# Side-chain preferences of a nanobody against the Mth938 domain-containing protein

A tryptophan set in a loop is the most distinctive residue of the site that this nanobody addresses on the Mth938 domain-containing protein. The same surface includes a lysine, a histidine and the threonine and cysteine that end the chain. All structures and effects on binding described here come from computation, not from measurement.

The target sequence is: MTSPEIASLSWGQMKVKGSNTTYKDCKVWPGGSRTWDWRETGTEHSPGVQPADVKEVVEKGVQTLVIGRGMSEALKVPSSTVEYLKKHGIDVRVLQTEQAVKEYNALVAQGVRVGGVFHSTC

The starting nanobody is: EVQLVESGGGLVQPGGSLTLSCAASGFTFSNYDMAWYRQAPGKKRELVAGISDDGGAFYMDSVKGRFTISRDNAKNSVYLQMNSLRAEDTAVYYCAANDAYSSDPEIYWGQGTLVTVSS

Structure prediction before any mutation:
């Protein structure tokens, strides 16, 4: 299965190609996407993205995982989450969400098995 | 039922200041991201500034350094302080809300308040 392209990004709204859902916070992986619901893991902007937030995408089998940390970079990504990804052999890219979408889509175009978690507000 | 009520619009000279207010009801305010949008005649509605449920702020480039968004969760209110106003800031300004924790991208809209910047 191939990683789906992110079709659009604006404040609080993301669309993923092949999905009829418009997302505010989004998980994507080769063959799929779904809502990233922070209530499932108890995530807040600080201390930020937890290993539990990325585990589902990791388990889909990705080479690279892109984290979009918000339009104003308010979402923190603690070192524990980065080390979790590295321990699983995953190349992690942590970026402001507009740049993260560009990087993610570039990797999709290269045929990389790329996944991501994206925060489309602050 | 969700209600967003804007106030504070009016006529102001270039270089002047206004404060817009938006009073919210019908939802748990602290669970919502809030934003101001504007729509000038003949143009699409566009985001001006957003503020997350925990207070992080985002601004369009043309208003950075001039506008400040803030929220007061105790008063269920969001504000837009507009300084150094220019003619191109003339628009109807809309308060907007979306659930910070839901995947549903529905945006709730206020009725709008007119800001006119003219000498």
């Amino acid at each position: 299965m191939t990683s789906p392209e992110i079709a659009s990004l604006s404040w609080g709204q993301m669309k993923v190609k092949g999905s009829n859902t418009t997302y505010k916070d989004c998980k994507v992986w080769p063959g799929g996407s779904r809502t990233w619901d922070w209530r499932e893991t108890g995530t807040e902007h600080s201390p930020g993205v937890q290993p539990a937030d990325v585990k589902e995408v990791v388990e889909k089998g990705v080479q690279t995982l892109v984290i979009g940390r918000g339009m104003s970079e308010a979402l923190k990504v603690p070192s524990s989450t980065v080390e979790y990804l590295k321990k699983h052999g995953i190349d992690v890219r942590v970026l402001q969400t507009e740049q993260a979408v560009k990087e993610y889509n570039a990797l999709v175009a290269q045929g990389v098995r790329v996944g991501g978690v994206f925060h489309s507000t602050c | 039922e969700v209600q967003l009520v804007e106030s504070g619009g009016g006529l102001v000279q270039p270089g002047g200041s206004l404060t817009l207010s938006c009073a919210a009801s019908g939802f748990t305010f602290s669970n919502y991201d809030m934003a101001w949008y504007r729509q000038a005649p003949g143009k699409k509605r566009e985001l001006v500034a957003g503020i997350s449920d925990d207070g992080g702020a985002f601004y369009m480039d043309s208003v950075k350094g001039r506008f400040t968004i803030s929220r007061d969760n105790a008063k269920n209110s969001v504000y837009l302080q507009m300084n150094s106003l220019r003619a191109e800031d003339t628009a109807v300004y809309y308060c907007a809300a979306n659930d910070a924790y839901s995947s549903d991208p529905e945006i709730y809209w206020g009725q709008g308040t007119l800001v006119t910047v003219s000498s």

Residues are numbered sequentially along each chain, not by an antibody scheme. In the starting model, the binder's framework residue L47 and CDR2 residue F58 rest against target W11. In CDR1, D33 forms a salt bridge with target K24 and a hydrogen bond with T121, while CDR3 reaches target Q13, T22, K24, T35 and R39. Each mutant is made from, and compared with, the current lead, which is initially this design.

## CDR2 and CDR3 around the target's C-terminus and K24

S52F + D99E, which alters both CDR2 and CDR3, is predicted to destabilize the complex. In the current lead, S52 sits against target C122, and D99 only grazes target K24. The mutant cannot be placed reliably on the target, so its new contacts are unknown. A phenyl ring may be too large for the serine's space, but the effects of the two changes cannot be separated.

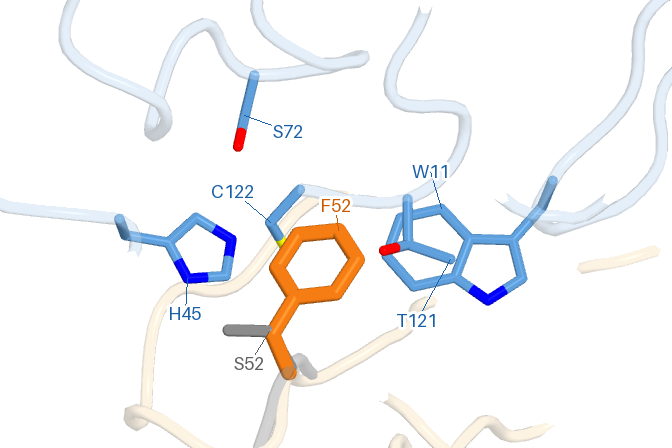
S52F laid onto the earlier design's pose, with the old side chain in gray, the new one in orange, and target W11, H45, S72, T121 and C122 in blue. In every panel, a dashed line is a polar contact in that particular model; some don't hold up in repeat predictions, and the text doesn't count them.

F58L + A100D, in the same two loops, comes out behind in the prediction. Before the change, the ring of F58 lies against target W11 and M71, and the backbone of A100 hydrogen-bonds to target K24. Afterwards there is no dependable binding geometry. Loss of the flat aromatic surface, the added negative charge, or both could be responsible.

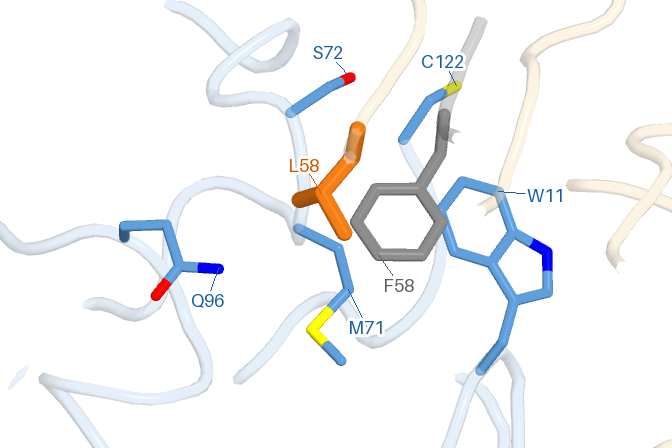
F58L, shown with target W11, M71, S72, Q96 and C122.

The prediction also puts the CDR3 mutant P105Y behind. The proline contacts target T22, whereas the tyrosine mutant has an uncertain placement. Because proline restricts the backbone, replacing it with a large, more mobile residue may disturb the shape of the loop as well as the local fit.

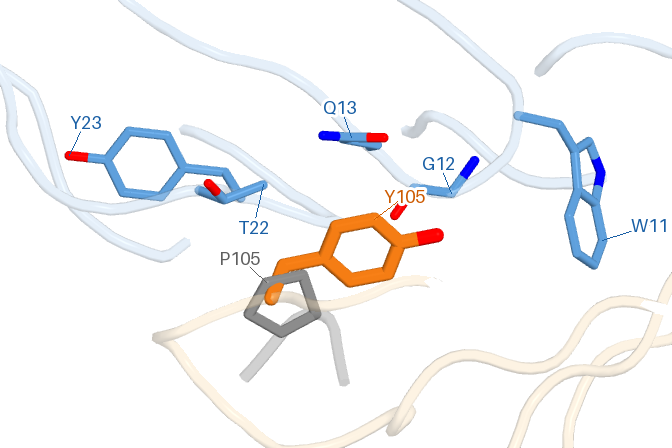
P105Y beside target W11, G12, Q13, T22 and Y23.

A100W, also in CDR3, is predicted to destabilize the complex. Alanine here engages target K24 through its backbone, and with tryptophan the model finds no convincing arrangement of the two proteins. The broad, rigid indole plausibly does not fit while that backbone hydrogen bond is maintained.

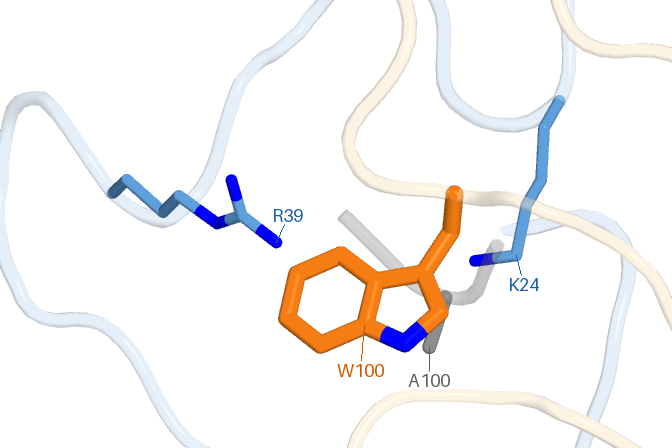
A100W laid onto the earlier design's pose, with target K24 and R39.

With S52R in CDR2, the nanobody comes out behind in the prediction. Serine's contact with target C122 gives way to a complex too uncertain to interpret. Both phenylalanine and arginine at this position accompany a poorer result, which suggests limited room beside the target's C-terminus, although only arginine is tested alone.

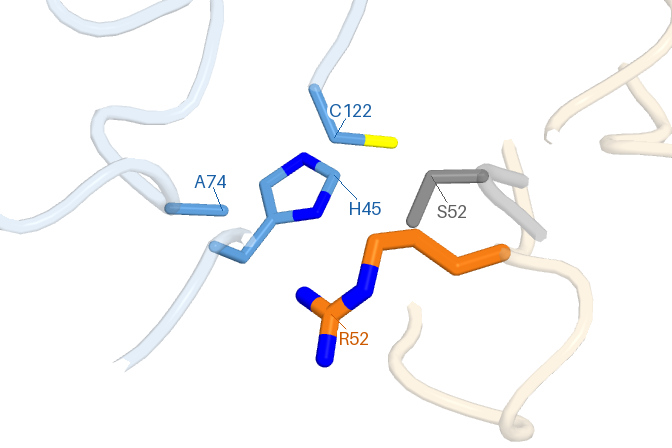
S52R with target H45, A74 and C122.

D54E + G56S, both in CDR2, leaves the predicted stability about the same and is not carried forward. The hydrogen bond from D54 to target H45 dwindles to a marginal contact with glutamate. G56 skims target C122, and serine adds only faint contacts with S72 and A74. Elsewhere, binder D99 and S102 gain backbone hydrogen bonds to target K24, so gains and losses may cancel.

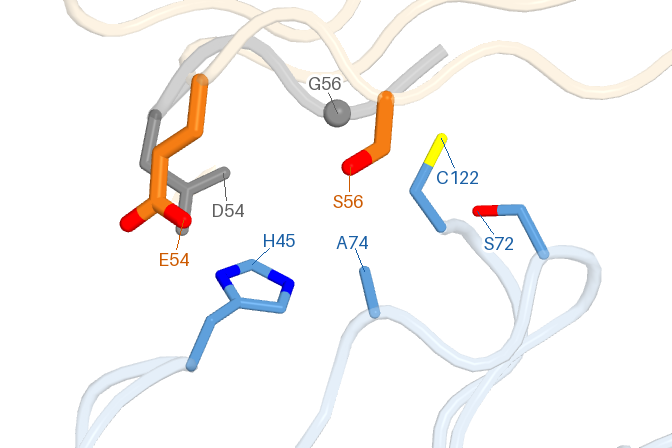
D54E + G56S with target H45, S72, A74 and C122.

## The surface facing W11

The CDR2 change I51F is predicted to destabilize the complex. Isoleucine has only glancing contact with target W11 and C122, and the mutant's position on the target is unresolved. This residue usually points into the nanobody's core, so a larger ring may distort the base of the loop.

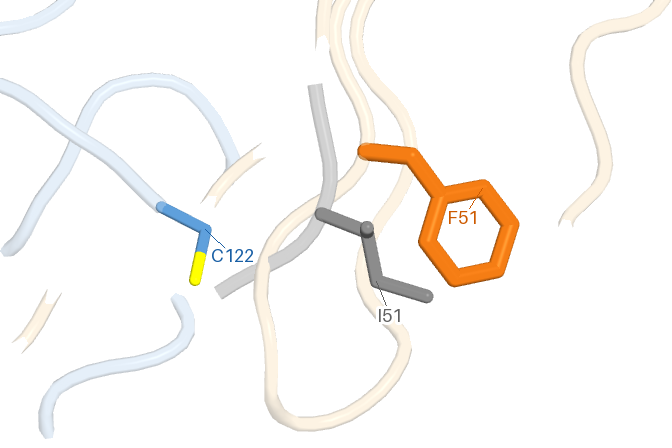
I51F, shown with target C122.

A35Y, at the end of CDR1, falls behind the current lead in the prediction. The alanine lies just within reach of target W11, but tyrosine yields no trustworthy model of the complex. A likely reading is that the gap beside the indole is too narrow for another ring.

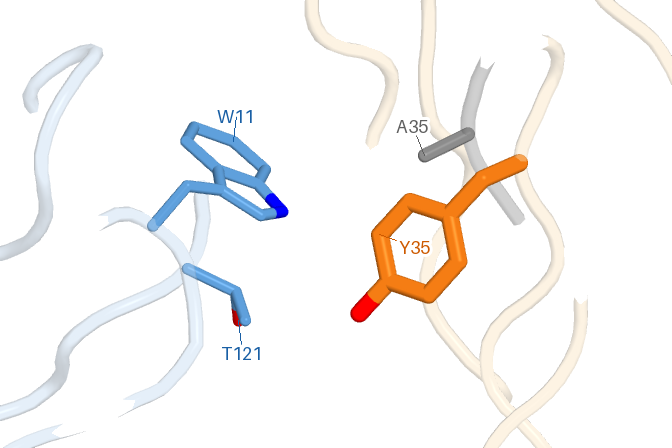
A35Y next to target W11 and T121.

N98V, near the start of CDR3, is predicted to stabilize the complex and becomes the current lead. Asparagine only brushes target W11 and K24, whereas valine packs against both and against T121. The nanobody also shifts, bringing its D33 against target W11 and C122 and its A35 against W11. A compact, nonpolar side chain probably suits the indole and the lysine's hydrocarbon stem better than an amide, which needs hydrogen-bond partners when buried.

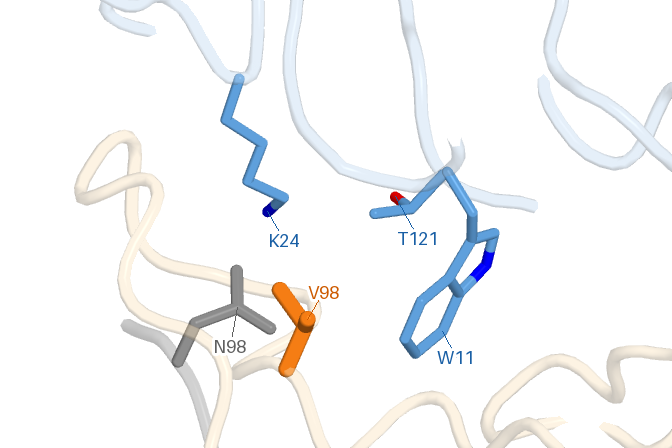
N98V among target W11, K24 and T121.

## CDR3 beside W38 and H45

Adding A100I in CDR3 puts the mutant far ahead in the prediction, and the current lead now carries N98V + A100I. Isoleucine keeps the backbone hydrogen bond to target K24 and reaches the rings of target W38 and H45. Binder D53 gains a hydrogen bond to that histidine. Binder D33 leaves target W11, packs against T121 and hydrogen-bonds to the backbone of C122.

A branched aliphatic group appears to fill space that alanine leaves empty, without the bulk of tryptophan or the charge of aspartate. Those two residues were tried before N98V shifted the nanobody, however, so the comparison is imperfect.

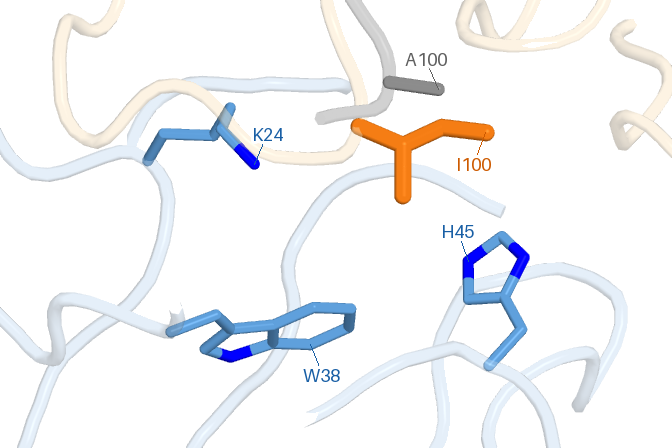
A100I with target K24, W38 and H45.

## The W11 and C122 patch and the CDR3 rim

F58Y in CDR2 comes out behind in the prediction. Phenylalanine contacts target W11, M71 and S72. Tyrosine retains W11 and M71 but exchanges S72 for target E98, with which it forms a hydrogen bond. Binder D33 regains target W11, while binder I107 loses target Q13. The new bond may not repay the cost of stripping water from the hydroxyl and carboxylate, or of loosening the CDR3 edge.

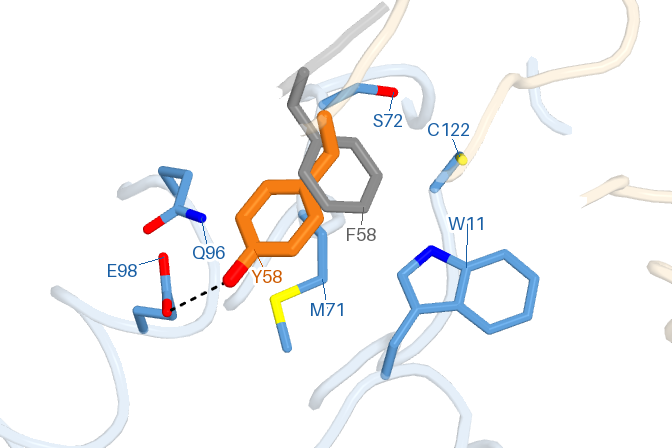
F58Y with target W11, M71, S72, Q96, E98 and C122.

M34I + D104Y, in CDR1 and CDR3, is level with the current lead in the prediction and is not kept. Either residue at binder position 34 makes only slight contact with target W11 and C122, and the same holds for position 104 and target K24. Both positions seem too little involved in the interface for these changes to matter.

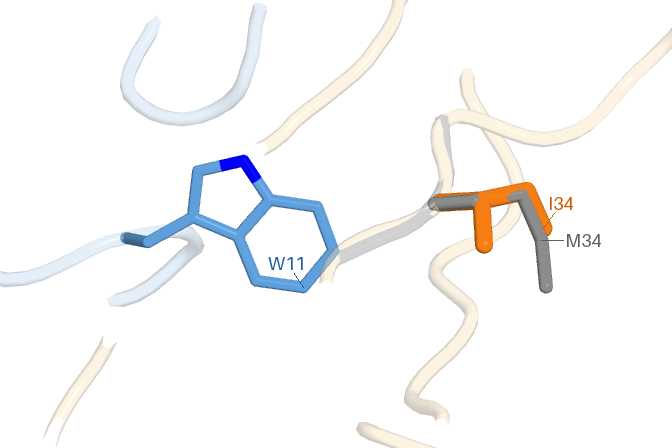
M34I, shown with target W11.

D33E + F58S, spanning CDR1 and CDR2, is predicted to destabilize the complex severely. Glutamate preserves the aspartate's contacts with target T121 and C122, adds W11 and H45, and hydrogen-bonds to the histidine. Serine forms hydrogen bonds with target S72 but gives up the ring's contacts with W11 and M71. In CDR3, Y101 parts from target E44, S102 loses its backbone hydrogen bond to target K24, and S103 leaves target D37.

New polar contacts apparently cannot offset these losses. Removal of the ring is a plausible cause, but the longer acid could also displace the nanobody, and neither change is tested alone.

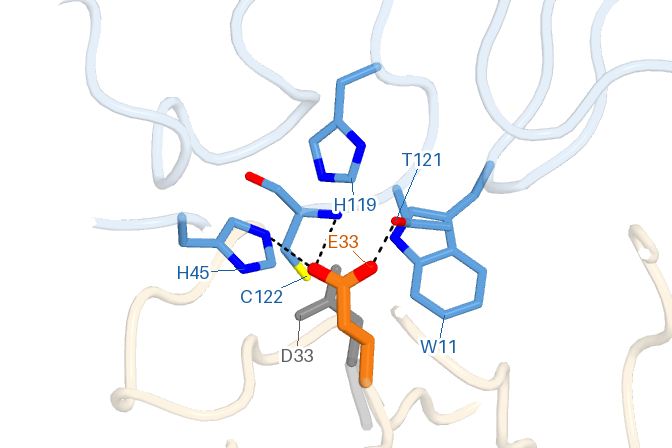
D33E among target W11, H45, H119, T121 and C122.

The CDR3 mutant S103Y comes out far behind in the prediction. Serine lies against target D37 in the current lead, and no reliable complex emerges with tyrosine. The loop may run too close to the target here to accommodate an aromatic ring.

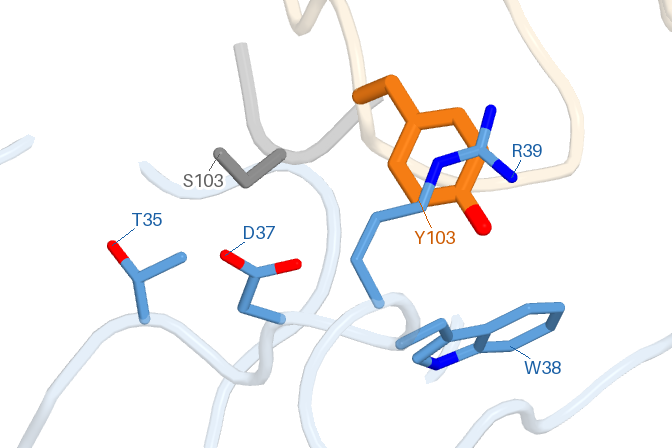
S103Y laid onto the earlier design's pose, with target T35, D37, W38 and R39.

## The CDR2 turn

D54E + G56A in CDR2 is predicted to stabilize the complex, and both changes join the current lead. Beforehand, D54 has no persistent partner and G56 scarcely meets target S72. Glutamate now hydrogen-bonds to target S46, while alanine makes a backbone hydrogen bond to target S72 and rests against A74.

The longer acid and the added methyl group may each help, but their shares are unknown. The earlier D54E + G56S made no appreciable difference, which could reflect either a preference for alanine over serine or the altered seating of the nanobody after N98V + A100I.

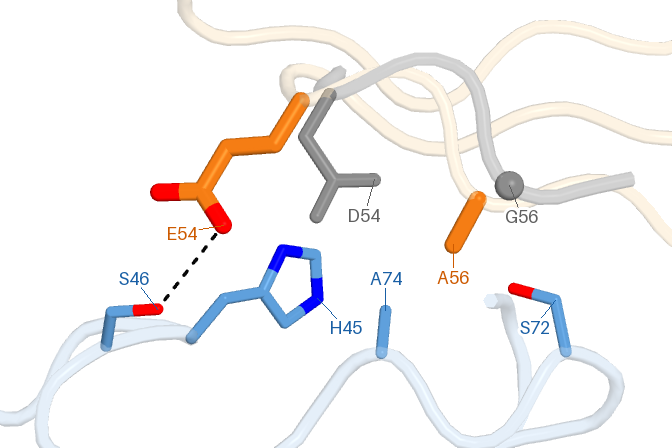
D54E + G56A with target H45, S46, S72 and A74.

## The interface as a whole

The best design overall carries D54E + G56A + N98V + A100I. It comes out far ahead of the starting nanobody in the prediction, and its interface is modelled with confidence.

Its sequence is: EVQLVESGGGLVQPGGSLTLSCAASGFTFSNYDMAWYRQAPGKKRELVAGISDEGAAFYMDSVKGRFTISRDNAKNSVYLQMNSLRAEDTAVYYCAAVDIYSSDPEIYWGQGTLVTVSS

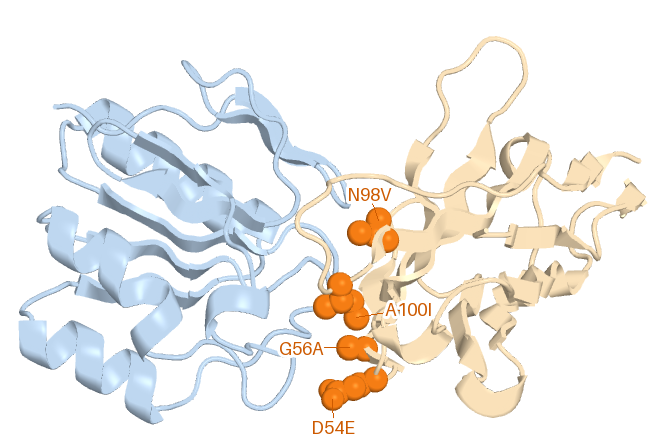
The whole final complex, with the target in pale blue, the binder in pale orange and the side chains that differ from the start as orange spheres.

The predictions favor a binder that meets this target's aromatic residues with closely fitted, largely nonpolar side chains. Binder A35, Y37, L47, F58 and V98 gather around target W11, and I100 lies against target W38 and H45. Valine at 98 and isoleucine at 100 have the clearest support, since each is tested as a single change. Phenylalanine is preferred to tyrosine at 58, and the double mutants carrying leucine or serine there also fall behind.

Around these residues, the favored interface is more polar. Binder D33 holds target T121 and C122, D53 bonds to target H45, and D99, I100 and S102 make backbone hydrogen bonds to target K24. In the CDR2 turn, glutamate at 54 and alanine at 56 are favored as a pair.

What the predictions most consistently disfavor is added bulk: aromatic replacements at binder positions 35, 51, 100, 103 and 105, and a large residue at 52. They favor keeping A35, S52 and S103 small, retaining I51 and P105, and using medium-sized, branched hydrophobic side chains where CDR3 meets the target's tryptophans.